The most distinctive feature of this site was a histidine in an exposed loop, flanked by a proline: an aromatic ring that can also hydrogen-bond, so both greasy and polar partners could be imagined for it. Around it lay more loop, rich in alanine, glycine and proline, and beyond that a helix carrying glutamates. The target was deaminated glutathione amidase from Actinomycetes, possibly a single domain of it. The binder was a 75-residue minibinder that met the site with two helices.

Target sequence: MSLPVAVAQFAAGLDKQENLKFVSEGIKAAADRGARLVVTPEFGMYHDPAKESEDTSYPEPLDGPWLSSVREVVRDAGVHAVVGFAERLPEESRAANTVVAIAPDGSFSALYRKVHLYDAFGYRESDTVVPAEITDPATFELDGFTFGIQTCYDIRFPESSRRLVDGGADALLVPAAWAAGPVKEEHWLTLLKARAIENTSYLLAAGQTGPHCTGQSVILDPMGVVLAGAGEAPGTAVADLDPARIQSVRGRNPALENRRFRVVPT

Starting binder sequence: GRRERRRAYEARLAYLWALQYYYWYKYLEYAGKLDPYEPYEATPEEKKIAKEYFRKWYAAMKEYYKVLREMRASQ

Modelled complex:
């Protein structure tokens, strides 16, 4: 009845093969612990937190060798995996910040290209990434749950999470490379809890680790209770999702039914 | 024994974790990024120093993962 799920965290760097090992280890560790789904961080293929490399060749298409290797790992492990990478787009010099959900058979069950780029706090993601068009919510189903994907900076926008729930999600997925800092770590946890609570939904957040990112990957229930957390260091956390918990919480607090506003794109 | 070997790995990991933070914040210092609200353009000399600390951070990060894998394989 319950669905075991995991979040994995690590710090990706400039070497795609080392990063493939990090992603593969996270997927395998989750599978070894009985998880049916594992969420891994934003930019799992390649991450230059300092913008020190002048390499602009690292983006890969959806059928590129790095993601193809991840798909093989997913098939071998027999778990659903959510993975982030810099996607090469036709006729575009900048990458998409892309997250894919990969079913146990290796097929893509969902794809999300980041809508809200992190152009804030002295950083400009739009220098290397193009913002995605707003399309239908990126969702997929597993064992009676509907999962919705959003990425990192998206959680600063409540309408991003709400749109996923309006699209049928009862669990929110947040791959991230959330920048470190005392206030920023506090924002990470506060916003994640807010999104779970206000949408009466489970939430799985997988962030990159320090020193440049916060870690603190977490699994939250529909009341914002922390079910599991990965702490600061590379590792995994596992918890069970319970459909009866969603029904109980929404029965006692039908907040979604009580809404008097709706959200529309600009 | 096994317990003592595991504690040695854990001590090494804790050291490498702290070393990553040291090198990362030294990188930010020389890159003119330590205060995210008042960044400045680093001089060519400062940029050279910053790149050295970035390389040290990345080497420490790779060593951390190497040690972590060794510890897990020895369980």

Every effect below rests on how a structure prediction model rated the interface; poses and outcomes alike were computed, not measured. "The template" means the best design so far, to which each new design was compared. The histidine is His212 of the target.

## Design 1: Trp17Arg

Trp17, on the binder's first helix, lay against the target's Gly210, Glu232, Ala233 and Pro234. The Trp17Arg substitution was predicted to reduce affinity for the target, by a wide margin. The model could not place the new complex with confidence, so no arginine contacts can be read. Arginine might have suited Glu232, but it probably could not replace the broad aromatic surface over the small, apolar neighbors. The template was unchanged.

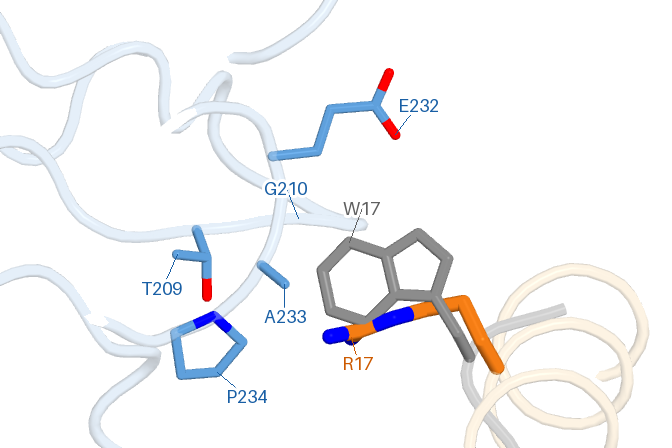
Trp17Arg laid onto the template's pose, with the old side chain gray, the new one orange, and target residues including Gly210, Glu232 and Pro234 blue. Throughout, dashed lines are the polar contacts of just the one model drawn; some don't hold up in repeat predictions, and the text doesn't count them.

## Design 2: Tyr58Lys

Tyr58, on the second helix, packed on the target's Gly13 and Leu14 and hydrogen-bonded to the backbone of Leu14 and Asp15. Tyr58Lys was likely, relative to the template, detrimental to binding the target, according to the prediction. Lys58 held no steady contact. A charged side chain left without a partner is a plausible cost. The template stayed as it was.

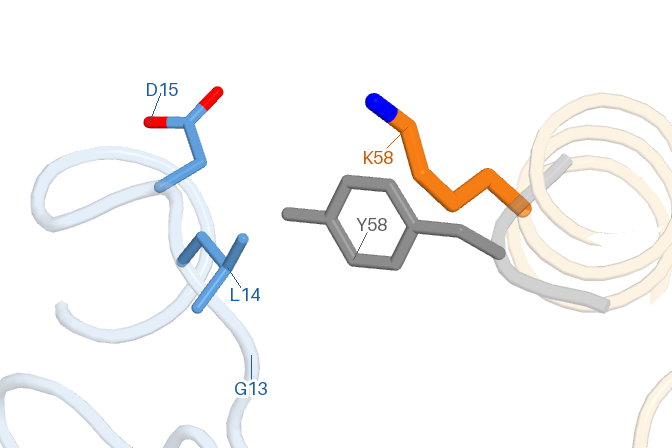
Tyr58Lys beside the target's Gly13, Leu14 and Asp15.

## Design 3: Tyr65Leu + Arg69Met + Arg72Leu

All three positions sat on the second helix. Tyr65 packed on the target's Phe22 and Pro234 and hydrogen-bonded to the backbone of Ala11. Arg69 formed salt bridges with Glu18 and Glu25 and packed on Lys21, while Arg72 only grazed Pro234 and Gly235. The predicted affinity conferred by the three substitutions trailed far behind that of the template. No trustworthy pose emerged. Losing the positive charge opposite two glutamates may have contributed, but the three changes cannot be separated. The template was kept.

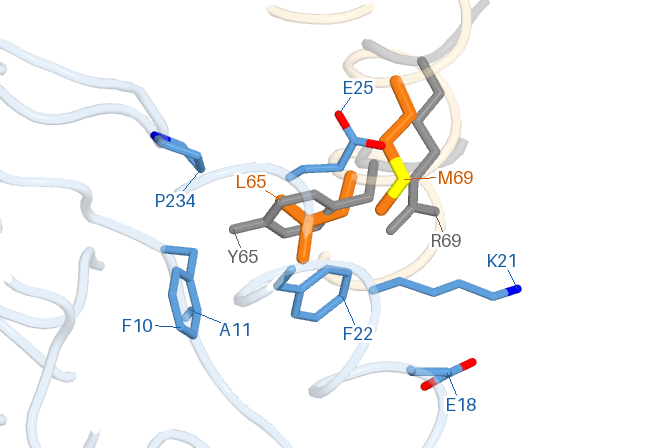
Tyr65Leu and Arg69Met near the target's Ala11, Glu18, Phe22 and Glu25.

## Design 4: Tyr58Trp + Arg69Gln

These substitutions revisited two second-helix residues: Tyr58, at Gly13 and Leu14, and Arg69, paired with Glu18 and Glu25. The predicted effect of the pair on binding, judged against the template, was a reduction. Trp58 packed on Ala12, Gly13 and Asp15. Gln69 kept a hydrogen bond to Glu25 but lost Glu18. Elsewhere, Trp24 let go of Pro49, and Tyr65 lost its bond to the Ala11 backbone. Neutral glutamine cannot form a salt bridge, which may explain part of the loss. The template did not change.

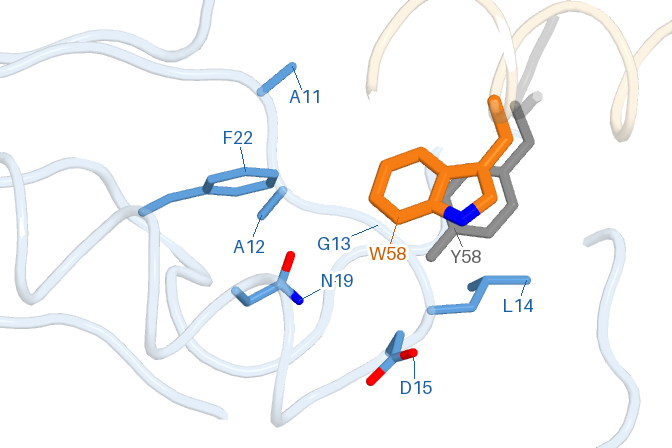
Tyr58Trp near the target's Ala12, Gly13, Leu14 and Asp15.

## Design 5: Phe54Arg + Tyr65Ile

Phe54, on the second helix, packed on the target's Leu14, Ala50 and Glu52; Tyr65 still served Phe22, Pro234 and the Ala11 backbone. The Phe54Arg and Tyr65Ile substitutions together were predicted to reduce affinity for the target, and severely. Again the complex could not be placed reliably. Both aromatic rings had gone, a likely loss of packing surface, though neither change was tested alone. The earlier template remained.

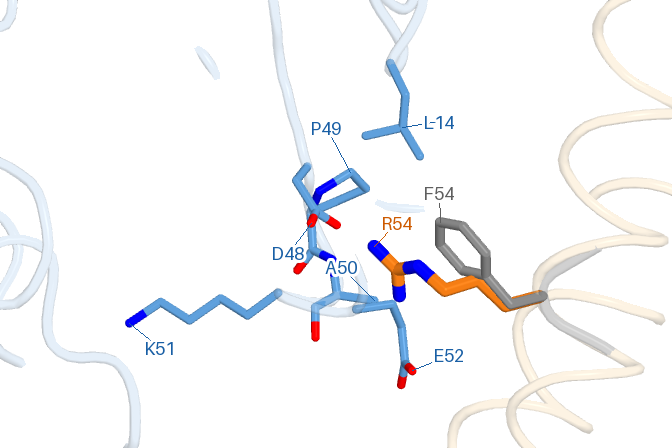
Phe54Arg laid onto the template's pose, near the target's Leu14, Ala50 and Glu52.

## Design 6: Trp57Gln

Trp57, on the second helix, packed on the target's Pro211 and His212. Trp57Gln was likely, relative to the template, beneficial for binding the target, in the model's estimate. Gln57 still packed on Pro211 and now hydrogen-bonded to His212. Met61 gained contact with Ala11, while Trp24 lost Pro49. A polar side chain probably suited the histidine better than a purely packing one. This design became the template.

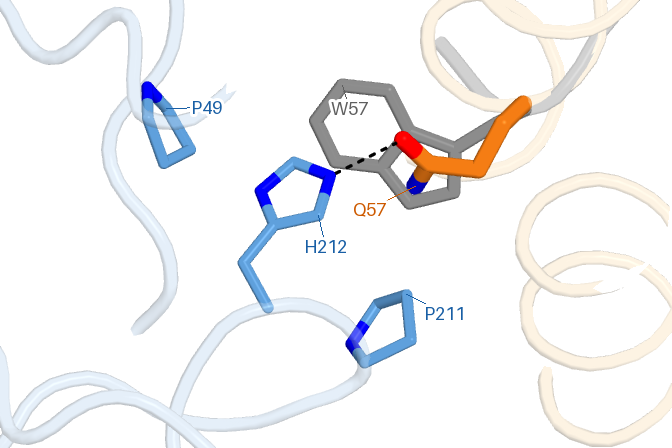
Trp57Gln beside the target's Pro49, Pro211 and His212.

## Design 7: Pro36Glu + Gln57Tyr

Pro36, in the loop between the helices, had no steady target contact; Gln57 held Pro211 and His212. The predicted affinity conferred by the pair about equaled that of the template. Glu36 formed a salt bridge with the target's Lys184, and binder Lys33 gained a salt bridge with Glu52 and a hydrogen bond to the Ala50 backbone. Tyr57 kept Pro211 but not the bond to His212, and contacts from Gln20 to Pro211 and Met61 to Ala11 disappeared. Gains and losses may have canceled. The template, with Pro36 and Gln57, was retained.

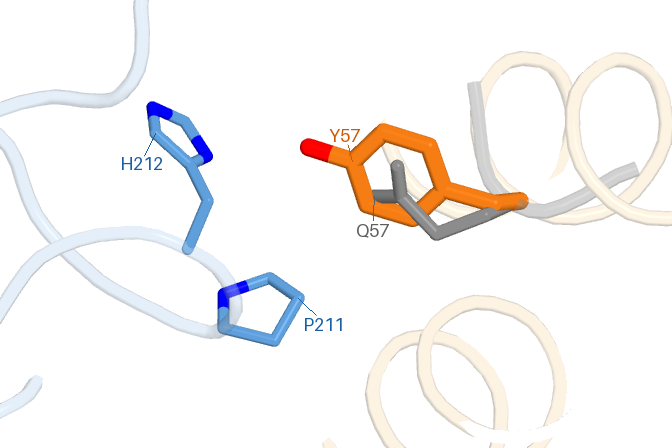
Gln57Tyr beside the target's Pro211 and His212.

## Design 8: Phe54Trp

Phe54 was still packed on the target's Leu14, Ala50 and Glu52. The predicted effect of Phe54Trp on binding, judged against the template, was an improvement. Trp54 packed on Leu14, Glu52 and Ser53, and Gln57 added packing on His212, although Met61 lost Ala11. The larger aromatic surface is a reasonable explanation. Trp54 was carried into the template.

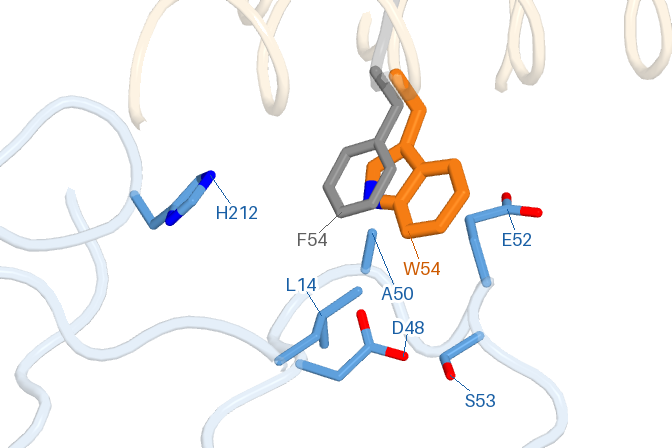
Phe54Trp near the target's Leu14, Ala50, Glu52 and Ser53.

## Design 9: Tyr64Thr

Tyr64, on the second helix, packed on the target's Pro234. The Tyr64Thr substitution was predicted to reduce affinity for the target greatly. Thr64 made no steady contact. Met61 regained Ala11 and Tyr65 reached Phe10, evidently without compensating. Threonine is small and has no ring to cover the proline, the likeliest reason. The template stood.

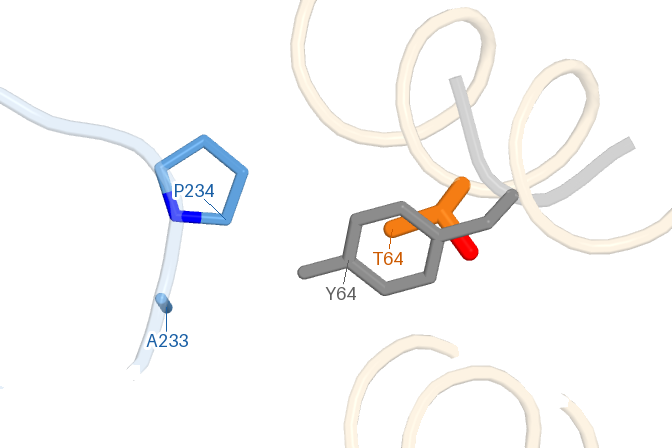
Tyr64Thr beside the target's Ala233 and Pro234.

## Design 10: Tyr27Arg

Tyr27, on the first helix, packed on the target's Ala50 and Glu52 and hydrogen-bonded to Glu52. Tyr27Arg was likely, relative to the template, strongly detrimental to binding the target, as modeled. Arg27 only brushed Ala50, Glu52 and His212, while Tyr21 lost Gly210, Trp24 lost Ala50 and Gln57 lost its packing on His212. Opposite charge to Glu52 apparently could not make up for the missing ring. The template was left alone.

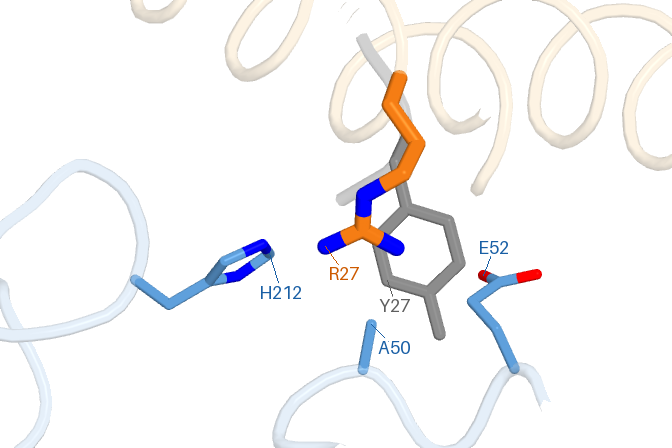
Tyr27Arg near the target's Ala50, Glu52 and His212.

## Design 11: Tyr27Asn + Pro36Leu + Tyr58Gln

Tyr27 held Ala50 and Glu52, Pro36 now packed on the target's Pro182, and Tyr58 touched Gly13 and Leu14, with a hydrogen bond to the Leu14 backbone. The predicted affinity conferred by this trio trailed that of the template by a large margin. The pose was too uncertain to read. Asparagine, short and without a ring, was probably a poor stand-in for Tyr27, but the design does not isolate it. The template persisted.

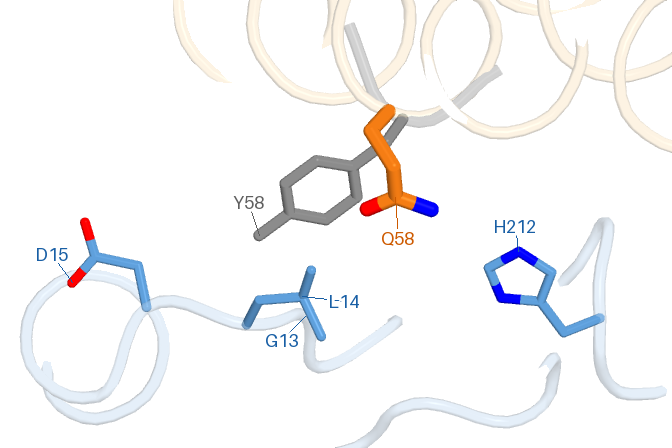
Tyr58Gln laid onto the template's pose, near the target's Gly13, Leu14 and Asp15.

## Design 12: Trp24Met + Gln57Trp

Trp24, on the first helix, packed on the target's Ala50, Pro211 and His212; Gln57 packed on the latter two and hydrogen-bonded to His212. The predicted effect of the pair on binding, judged against the template, was a large reduction. The model settled on no reliable arrangement. The starting design had tolerated Trp57, so the loss of Trp24's aromatic surface is the stronger suspect, though unproven. The template was not replaced.

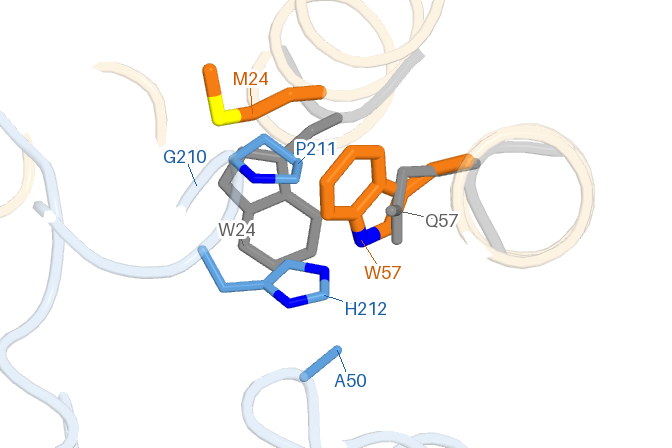
Trp24Met and Gln57Trp laid onto the template's pose, near the target's Ala50, Pro211 and His212.

## Design 13: Pro36Glu + Met61Gln

Pro36 packed on Pro182, and Met61, on the second helix, had only marginal contact with Ala11, Ala12, Gly13 and His212. The Pro36Glu and Met61Gln substitutions together were predicted to enhance affinity for the target. Glu36 formed a salt bridge with Lys184, and Gln61 hydrogen-bonded to the Ala11 backbone. Trp24 gained Pro49, while Trp54 gained Pro49 and Ala50 but lost Leu14. Two weakly engaged positions had acquired polar partners, a likely benefit that the pair must share. Both changes entered the template.

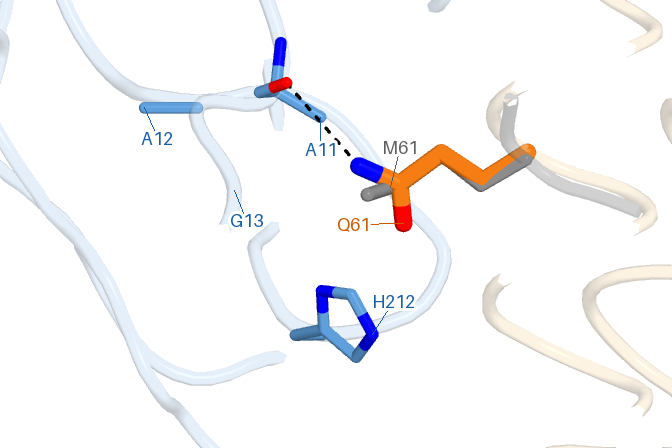
Met61Gln near the target's Ala11, Ala12, Gly13 and His212.

## Design 14: Tyr27Trp + Tyr58Arg + Arg69His

Tyr27 now hydrogen-bonded to the Ala50 backbone as well as to Glu52; Tyr58 held Gly13 and Leu14; Arg69 bridged Glu18 and Glu25, with Lys21 close by. The three substitutions were likely, relative to the template, highly detrimental to binding the target, by prediction. Trp27 kept Ala50 packing and the Glu52 bond but lost the backbone bond. Arg58 and His69 made only marginal contacts, and Trp17, Tyr21 and Trp24 each lost one. Histidine's weaker positive charge may have failed the glutamates, but the blame is shared. The template held.

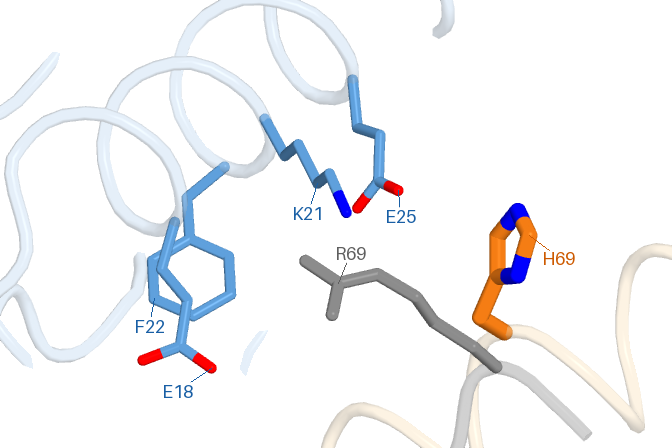
Arg69His near the target's Glu18, Lys21, Phe22 and Glu25.

## Design 15: Glu29Lys + Tyr58Gln + Tyr65Asn

Glu29, on the first helix, had no steady target contact. Tyr58 held Gly13 and Leu14, and Tyr65 held Phe22, Pro234 and the Ala11 backbone. The predicted affinity conferred by the trio exceeded that of the template. Lys29 still touched nothing steadily, Gln58 barely met Leu14, and Asn65 kept only Phe22. Lys33 gained a hydrogen bond to the Ala50 backbone and Arg72 one to that of Pro234, while Trp17 lost Pro234. These contacts do not clearly explain the gain, nor show which substitution mattered. All three joined the template.

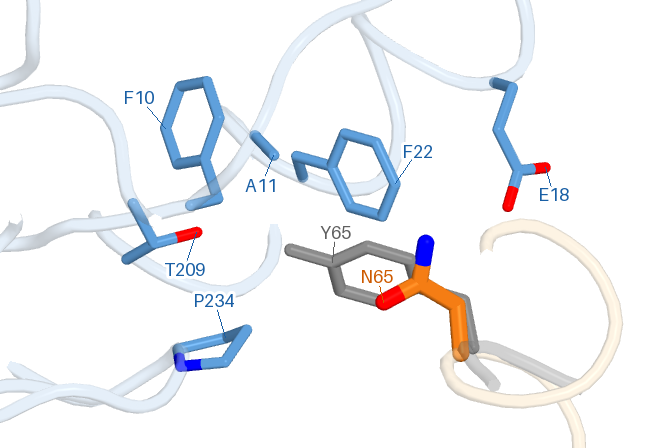
Tyr65Asn near the target's Phe10, Ala11, Phe22 and Pro234.

## Design 16: Gln57Tyr + Gln61Ile

Gln57 packed on Pro211 and His212, with a hydrogen bond to the histidine; Gln61 hydrogen-bonded to the Ala11 backbone. The predicted effect of the pair on binding, judged against the template, was a severe reduction. Tyr57 kept Pro211 and the His212 bond, but Ile61 only skimmed Ala11. Trp17 lost Gly210, and Trp24 lost Pro49 and Ala50. Isoleucine's side chain cannot hydrogen-bond, a probable part of the cost. The template was unaltered.

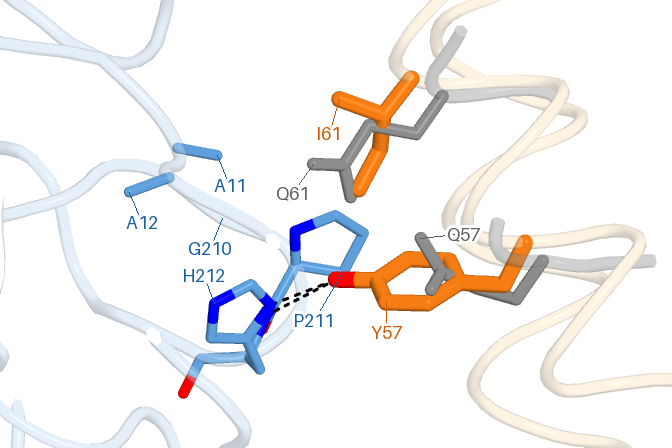
Gln57Tyr and Gln61Ile near the target's Ala11, Pro211 and His212.

## The best design

The best design overall was Design 15, which carried Glu29Lys, Pro36Glu, Phe54Trp, Trp57Gln, Tyr58Gln, Met61Gln and Tyr65Asn. It was predicted to bind far better than the starting design, with a confidently modeled interface.

Final binder sequence: GRRERRRAYEARLAYLWALQYYYWYKYLKYAGKLDEYEPYEATPEEKKIAKEYWRKQQAAQKEYNKVLREMRASQ

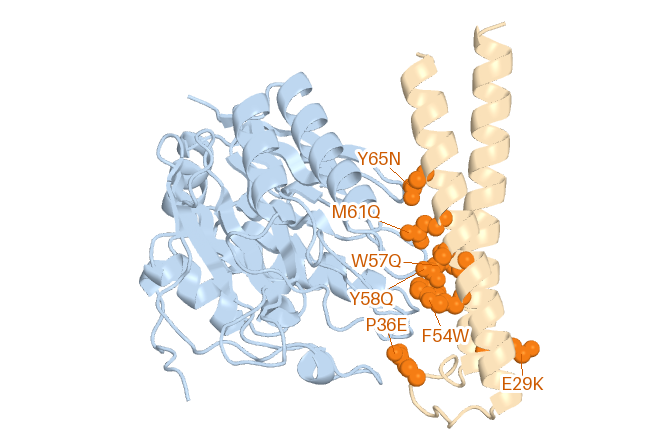
The whole final complex, with the target pale blue, the binder pale orange, and the side chains that differ from the start shown as orange spheres.

## What this target wants from a binder

The predictions favored aromatic side chains over the target's loops. Trp17 and Tyr64 had the clearest support, since single substitutions there cost a great deal. Tyr27 was similar: arginine alone failed badly, and asparagine and tryptophan fared poorly in combinations. Trp24 probably belonged with them, though methionine was tested only alongside another change. At position 54, tryptophan was favored over phenylalanine.

Polar side chains were favored at particular spots. Gln57 suited Pro211 and His212 better than tryptophan did; tyrosine there gave mixed results, always in company. Gln61 found the Ala11 backbone and Glu36 found Lys184, but their gain came jointly. Arg69 faced Glu18 and Glu25, and every design that replaced it was predicted to be worse, always with other changes present.

Positions 58 and 65 were less settled. Lysine at 58 was unfavorable alone, yet glutamine there and asparagine at 65 belonged to the best design. The predictions advise against trading the key aromatics for small or charged residues, giving up the positive charge at 69, or placing a charge where no partner waits.